# Fitting a nanobody loop to pathogenesis-related protein 1

This site on pathogenesis-related protein 1, from rosids, posed a mixed chemical problem. Exposed backbone offered hydrogen bonds, nonpolar side chains offered surface to bury, and both acidic and basic residues lay close by. A binder had to accommodate them all within a small area.

Target sequence: MRWDNKVAAYAQNYANQRKGDCRLVHSGGPYSENLAWSNGDLTGMAAVKLWVDERPKYNYNSNTCVGGECRHYTQVVWRNSVRLGCTRVKCNNNRGTFVICNYDPPGNVAGQRPY

Starting nanobody sequence: EVQLVESGGGLVQPGGSLRLSCAASGRISSYNPMAWYRQAPGKGRELVAGIIYGGETNYADSVKGRFTISRDNAKNTLYLQMNSLRPEDTAVYYCVAGTIVLLSSDGILRLADPYWGQGTLVTVSS

In silico complex, binder last:
């Protein structure tokens, strides 16, 4: 998976639309999307770590999440998602930090495994 | 110091209603994401409903259409209106607050590193 300027520009444009309210709402575009929000500072690396820390909850044999959410992790490691773009914005009026990563082609496809 | 104090639990007949309240204090404000979790006897804790800054809500499938989460920002209080209660809704209900919220491509919301209240027992029984 490598950085892609078109996917990153998409993420930046959407984050700029959201920075006024920082609502955690998916953009609805052509990419898969992981979102994070914090009421304080949240680095891009910290957001990715929180997503990847779901790994122990993914059961490969059943292709399900066990004991909690795991679908941020499965998108991060999705083998067929080869293009990545992310951005981080500070929300207006000190309302925190919004982090978005978009993935192309989309991952987390129903019935498919991440690897 | 963070304090979350639940109230409103009790014994109710199937089909009845209850309203849970959670008074938040300390470093918890209207900008913190909040949620209700529940734990039935012998089971793990599960998300019931969540609310984030801006008013976006998320519900477990088992409670959609029956439960409503809301927040009164002026009182710093979280609510859970529970209608059409069933025996399987019997659990200890916990108010939680976080500083970080995650949303997956599948639309599943998760609070990271939450603070937990002490819980309030809801029993649904004839």
């Amino acid at each position: 998976m490598r950085w892609d300027n078109k996917v990153a520009a998409y993420a930046q444009n959407y984050a700029n639309q959201r920075k006024g309210d920082c609502r955690l709402v998916h953009s609805g575009g052509p990419y898969s999307e992981n979102l994070a929000w914090s009421n304080g500072d949240l680095t891009g690396m910290a957001a990715v770590k929180l997503w990847v820390d779901e790994r122990p909850k993914y059961n490969y044999n059943s292709n399900t999440c066990v004991g909690g959410e795991c679908r941020h992790y499965t998108q991060v490691v999705w083998r067929n998602s080869v293009r990545l773009g992310c951005t981080r914005v500070k929300c207006n009026n000190n309302r925190g930090t919004f982090v978005i990563c978009n993935y192309d082609p989309p991952g987390n496809v129903a019935g498919q495994r991440p690897y | 110091e963070v304090q979350l104090v639940e109230s409103g639990g009790g014994l109710v007949q199937p089909g009845g209603s209850l309203r849970l309240s959670c008074a938040a204090s300390g470093r918890i404000s209207s900008y913190n994401p909040m949620a209700w979790y529940r734990q039935a006897p012998g089971k793990g804790r599960e998300l019931v409903a969540g609310i984030i800054y801006g008013g976006e809500t998320n519900y477990a499938d088992s409670v959609k259409g029956r439960f409503t989460i809301s927040r009164d920002n002026a009182k710093n209080t979280l609510y859970l209106q529970m209608n059409s209660l069933r025996p399987e809704d019997t659990a200890v209900y916990y108010c939680v607050a976080g500083t970080i919220v995650l949303l997956s491509s599948d639309g599943i919301l998760r609070l990271a590193d939450p603070y937990w209240g002490q819980g309030t027992l809801v029993t649904v029984s004839s």

Every structure here was modelled, and every binding outcome was a prediction drawn from those models rather than a measurement. Numbering is sequential along each chain and follows no antibody scheme.

The starting nanobody made most of its contacts through its third binding loop, CDR3, which ran along a target strand and reached the neighbouring helices. CDR1 and CDR2 supplied the rest. Each variant was built from, and compared with, the best design so far.

## The middle of CDR3 and the neighbouring loops

The CDR3 swap L102→A was disfavored by the calculation. The leucine had nestled among target residues A36, L50, W51 and H72, whereas the alanine variant could not be placed reliably. Trimming the side chain probably gave up nonpolar burial.

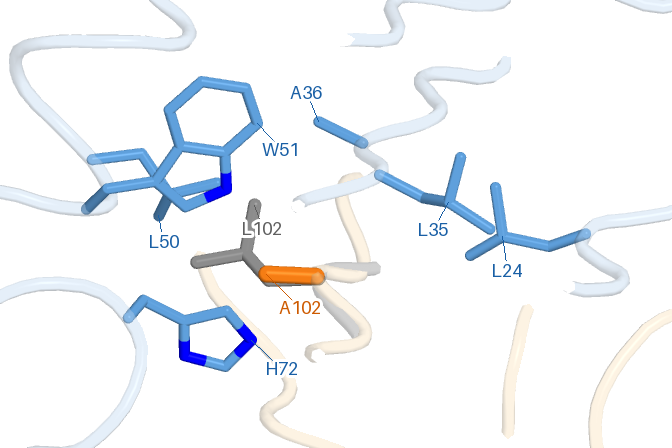
L102→A beside target L50, W51 and H72, with the old side chain gray, the new one orange and target residues blue. These views use one predicted model apiece and draw its polar contacts as dashes; a bond that most other predictions lack is treated as absent in the text.

One position earlier, V101→A came out ahead in the prediction and was carried forward. Alanine gave up valine's contact with target L24 but kept the main-chain hydrogen bond to target W37. This suggested that the backbone mattered more here than side-chain bulk, although the contacts did not explain the gain.

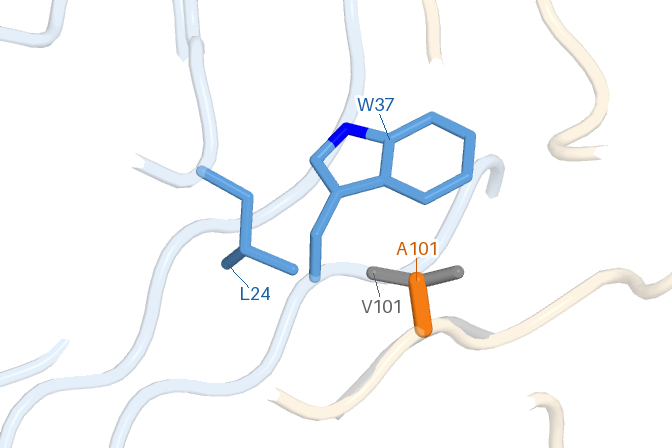
V101→A with target residues L24 and W37.

Predicted affinity decreased with P33→I + I100→M. In CDR1, isoleucine rested against target W37 as proline had. In CDR3, methionine still met target S38 but no longer L50. Binder S30 gained a backbone hydrogen bond to target N39, while binder I108 lost touch with target E69. Neither swap could be blamed alone.

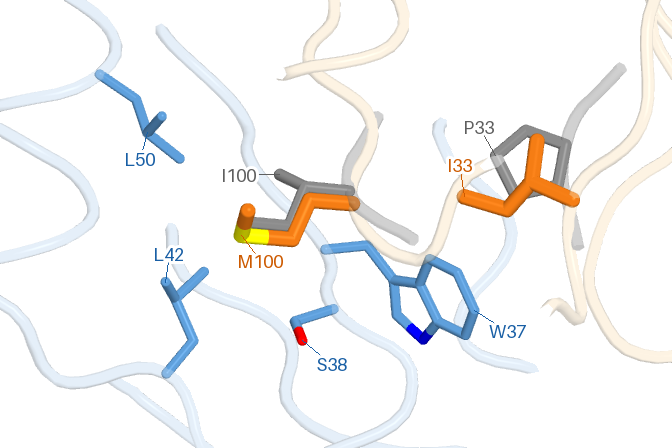
P33→I + I100→M with target W37, S38, L42 and L50.

The pair L102→A + S104→D underperformed badly in silico. Binder S104 had lain against target R71 and H72, with backbone hydrogen bonds to H26 and H72. No trustworthy pose emerged for the variant. The alanine had already been disfavored alone, and the aspartate's share remained uncertain.

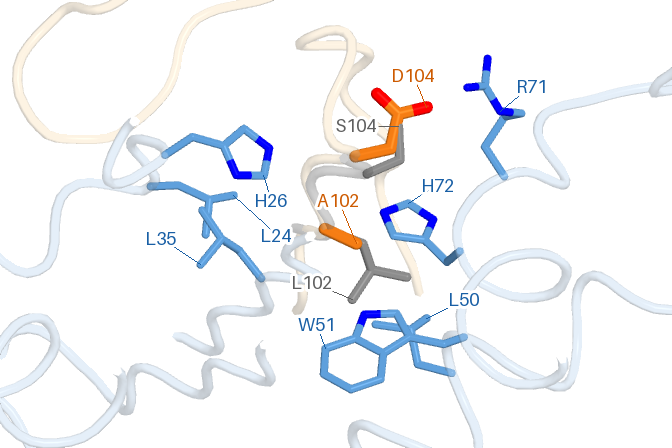
L102→A + S104→D near target H26, L50, W51, R71 and H72.

In CDR2, E56→D left predicted affinity essentially unchanged and was not kept. The shorter acid preserved the salt bridge to target R23 but lost contact with target V25, and binder S104 picked up a hydrogen bond to target E69. Either acid seemed able to reach the arginine.

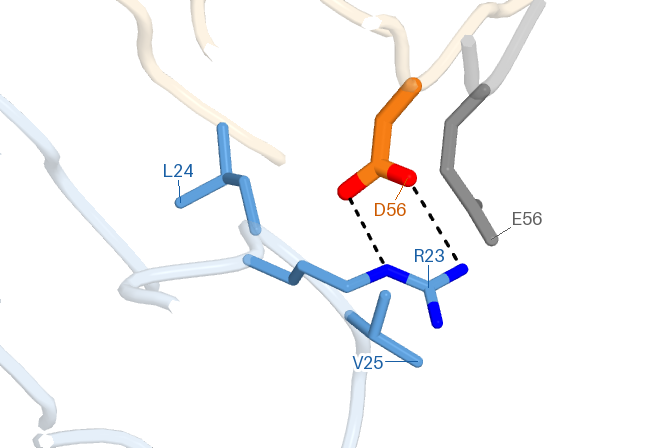
E56→D beside target R23, L24 and V25.

## CDR3 along the strand and helices

S104→M was expected to reduce affinity. Methionine retained serine's backbone hydrogen bonds and packing, and also reached target N108. However, binder S105 lost its hydrogen bond to that asparagine while gaining one to target H26, and binder D106 stopped packing against target R71. The longer side chain may have unsettled its neighbours.

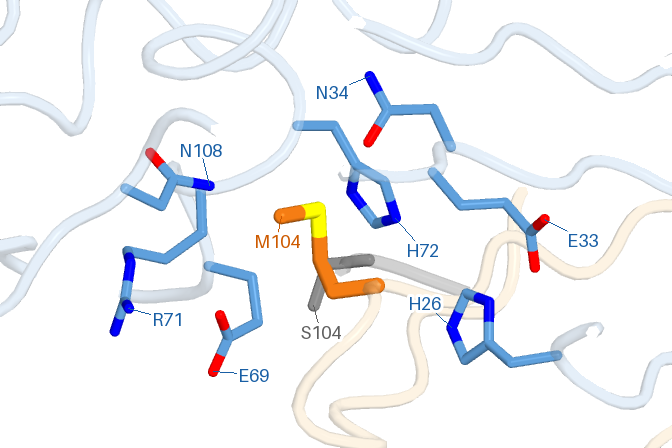
S104→M among target H26, R71, H72 and N108.

I100→L came out behind in the prediction. Leucine stayed against target S38 but touched target L42 in place of L50. These isomers differ only in where they branch, so the result suggested that shape mattered here as well as hydrophobicity.

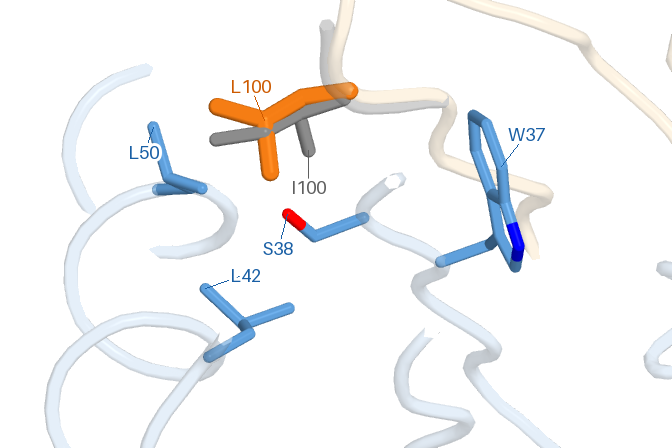
I100→L with target S38, L42 and L50.

With I108→R, predicted affinity increased, and the swap joined V101→A in the best design so far. Isoleucine had merely leaned on target E69. Arginine kept that contact, formed a salt bridge with the glutamate and also lay against target R71. Giving the acid a partner of opposite charge was the likely benefit.

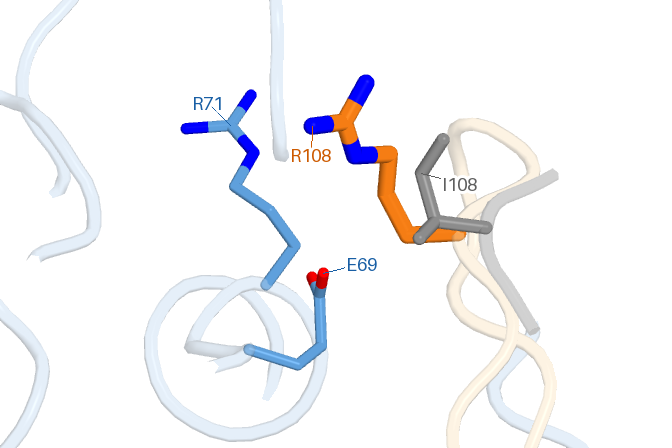
I108→R beside target E69 and R71.

L102→A, tried again with binder R108 in place, underperformed in silico. This time the model showed alanine touching only target H72, without leucine's contacts to A36, L50 and W51. Binder I100 also left target L50, although binder R110 now met it, and binder Y53 lost its packing on target R95. A methyl group appeared too small for the space.

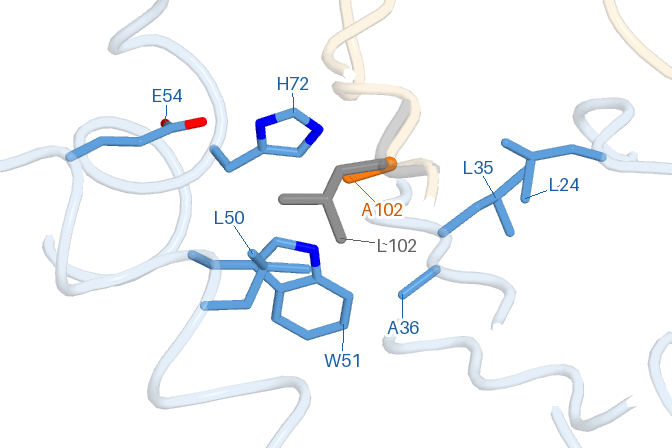
L102→A among target A36, L50, W51 and H72.

The calculation strongly disfavored I100→P. Isoleucine had packed against target S38 and L50, but the proline variant yielded no dependable pose. Proline restricts backbone geometry, so it may have distorted the stretch where binder T99 and A101 paired with the main chain of target N39 and W37.

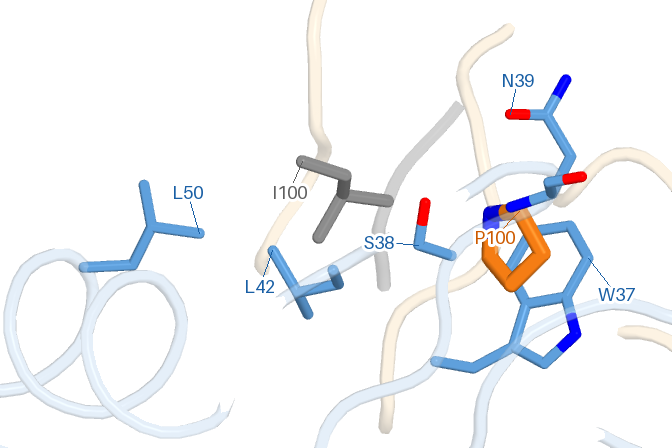
I100→P laid onto the earlier design's pose, near target W37, S38, N39 and L50.

## The charged helix flank and the CDR3 backbone contacts

R110→S was expected to lower affinity. Arginine had formed a salt bridge with target E54, hydrogen-bonded to the backbone of target L50 and packed against both E54 and E69. Serine kept only the E69 contact. Binder D106 also ended up near that glutamate, a possible source of repulsion, and binder R108 lost contact with target R71.

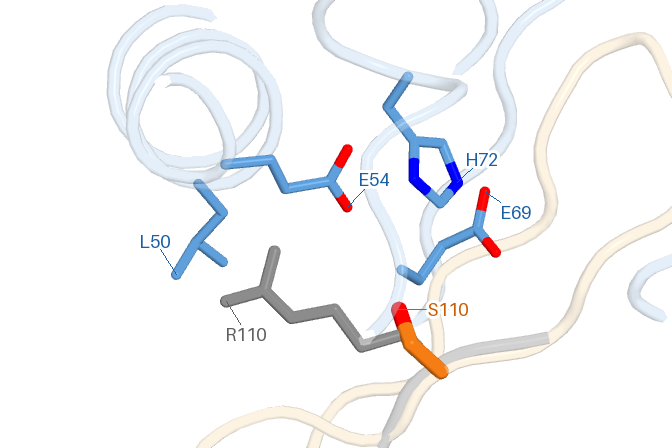
R110→S with target L50, E54 and E69.

I100→N + R108→H fell behind in the prediction. Asparagine hydrogen-bonded to target S38 and still touched L50, while histidine replaced the salt bridge to target E69 with a hydrogen bond. Binder Y53 gained packing on target W37, but binder Y31 and T99 lost theirs on target R95 and N39, respectively. Reduced nonpolar burial or weaker charge pairing could have been responsible.

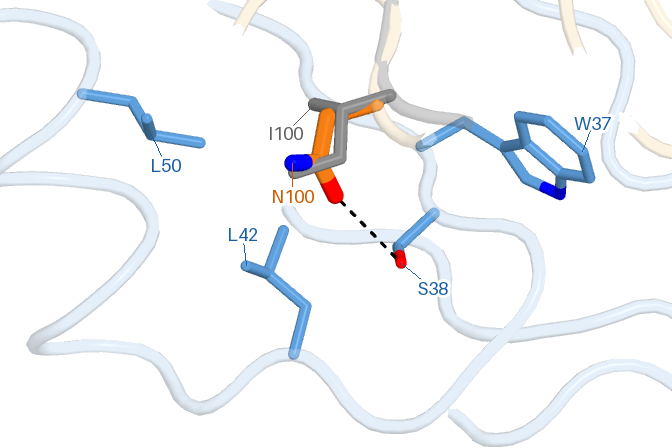
I100→N beside target S38, L42 and L50.

Predicted affinity dropped sharply with A101→S + S104→Q. Serine preserved the main-chain bond to target W37, and glutamine added hydrogen bonds to target S32, N34, N108 and the E33 backbone. Meanwhile, binder S105 traded its bond to target N108 for other partners, and binder D106 lost its salt bridge to target R71. New hydrogen bonds must repay the cost of shedding water, and these may not have, though the effects of the two swaps were inseparable.

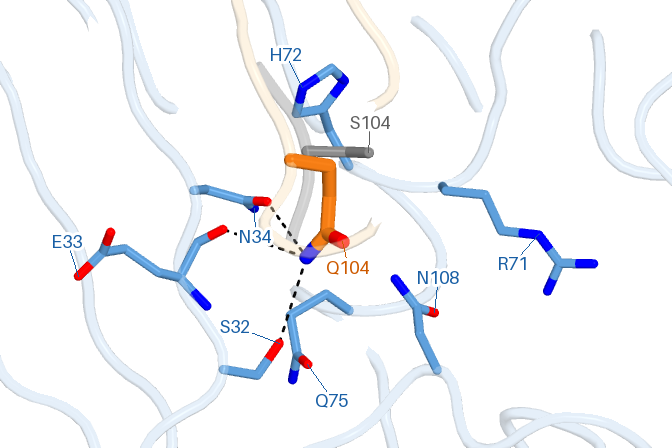
S104→Q among target S32, E33, N34 and N108.

Y31→D + S104→T outperformed the best design so far in silico, and both swaps were retained. In CDR1, aspartate exchanged tyrosine's contact with target R95 for a backbone hydrogen bond to target N39. Threonine kept serine's interactions and also touched target E69. Binder Y53 gained contact with target W37, and binder I100 with target L42. Less helpfully, target R71 lost its packing with binder D106 and sat near the like charge of binder R108. Overall packing may have improved, but neither swap was tested alone.

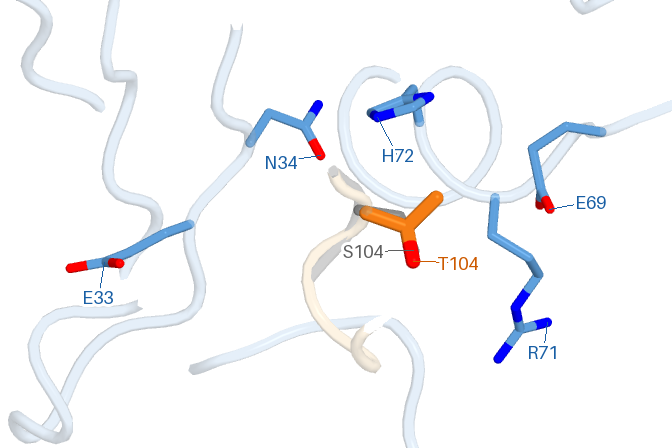
S104→T beside target E69, R71 and H72.

## The surface around target L50 and H72

L102→I came out far behind in the prediction. Isoleucine still met target A36, W51 and H72 but missed L50, and the salt bridge from binder D106 to target R71 disappeared. Branching closer to the backbone may have changed how the loop sat, despite the unchanged side-chain volume.

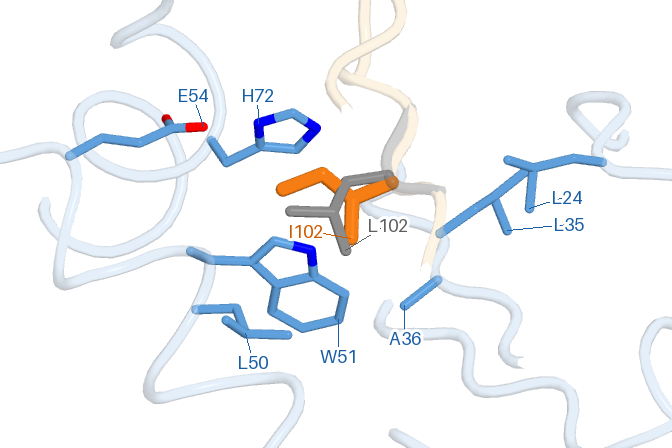
L102→I among target A36, L50, W51 and H72.

R110→Y was expected to reduce affinity greatly. Tyrosine hydrogen-bonded to target E54 and lay against E69 and H72, but lacked arginine's salt bridge and its bond to the target L50 backbone. Binder I52, L102 and T104 also lost contact with target L24, L50 and R71, respectively. As with serine, a neutral residue seemed a poor substitute for a long, positive one.

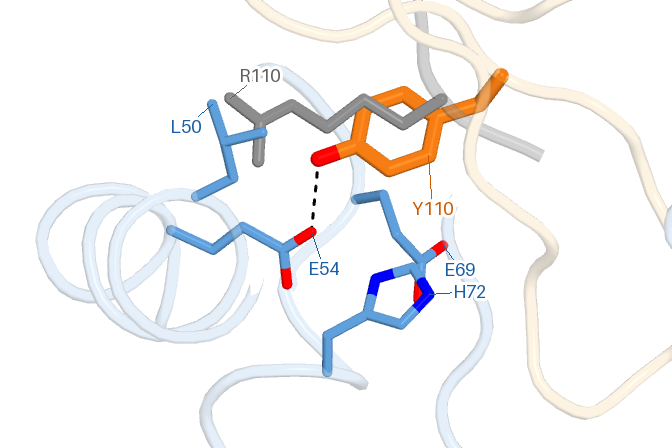
R110→Y with target L50, E54, E69 and H72.

L102→Y was heavily disfavored by the calculation. No reliable placement showed what became of leucine's contacts with target A36, L50, W51 and H72. The rigid, hydroxyl-bearing ring was plausibly too large for that space.

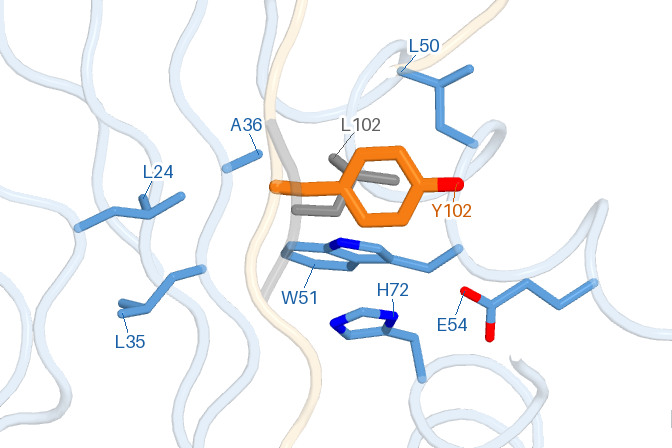
L102→Y near target A36, L50, W51 and H72.

## The interface as a whole

The best design overall carried Y31→D + V101→A + S104→T + I108→R, and it came out far ahead of the starting nanobody in the prediction.

Final sequence: EVQLVESGGGLVQPGGSLRLSCAASGRISSDNPMAWYRQAPGKGRELVAGIIYGGETNYADSVKGRFTISRDNAKNTLYLQMNSLRPEDTAVYYCVAGTIALLTSDGRLRLADPYWGQGTLVTVSS

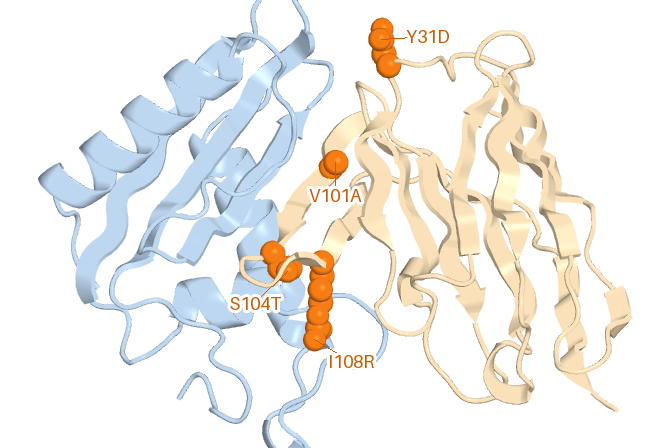
The whole final complex, with the target pale blue, the binder pale orange and side chains that differ from the start as orange spheres.

For this target, the predictions favored a CDR3 whose backbone paired with target N39, W37, L35 and E33 through binder positions 99, 101, 103 and 105. On that scaffold, they preferred leucine at binder 102 and isoleucine at 100, both reaching target L50, and alanine over valine at 101. A small hydroxyl-bearing residue suited binder 104, with threonine favored in combination with aspartate at 31.

Around this core, the calculation favored complementary charges: arginines at binder 108 and 110 facing target E69 and E54, and either acid at binder 56 facing target R23. Binder D106 was never varied, but its salt bridge to target R71 vanished in some strongly disfavored variants. The predictions argued against resizing or reshaping binder L102, placing proline at 100, putting long side chains at 104 or removing the charge at 110.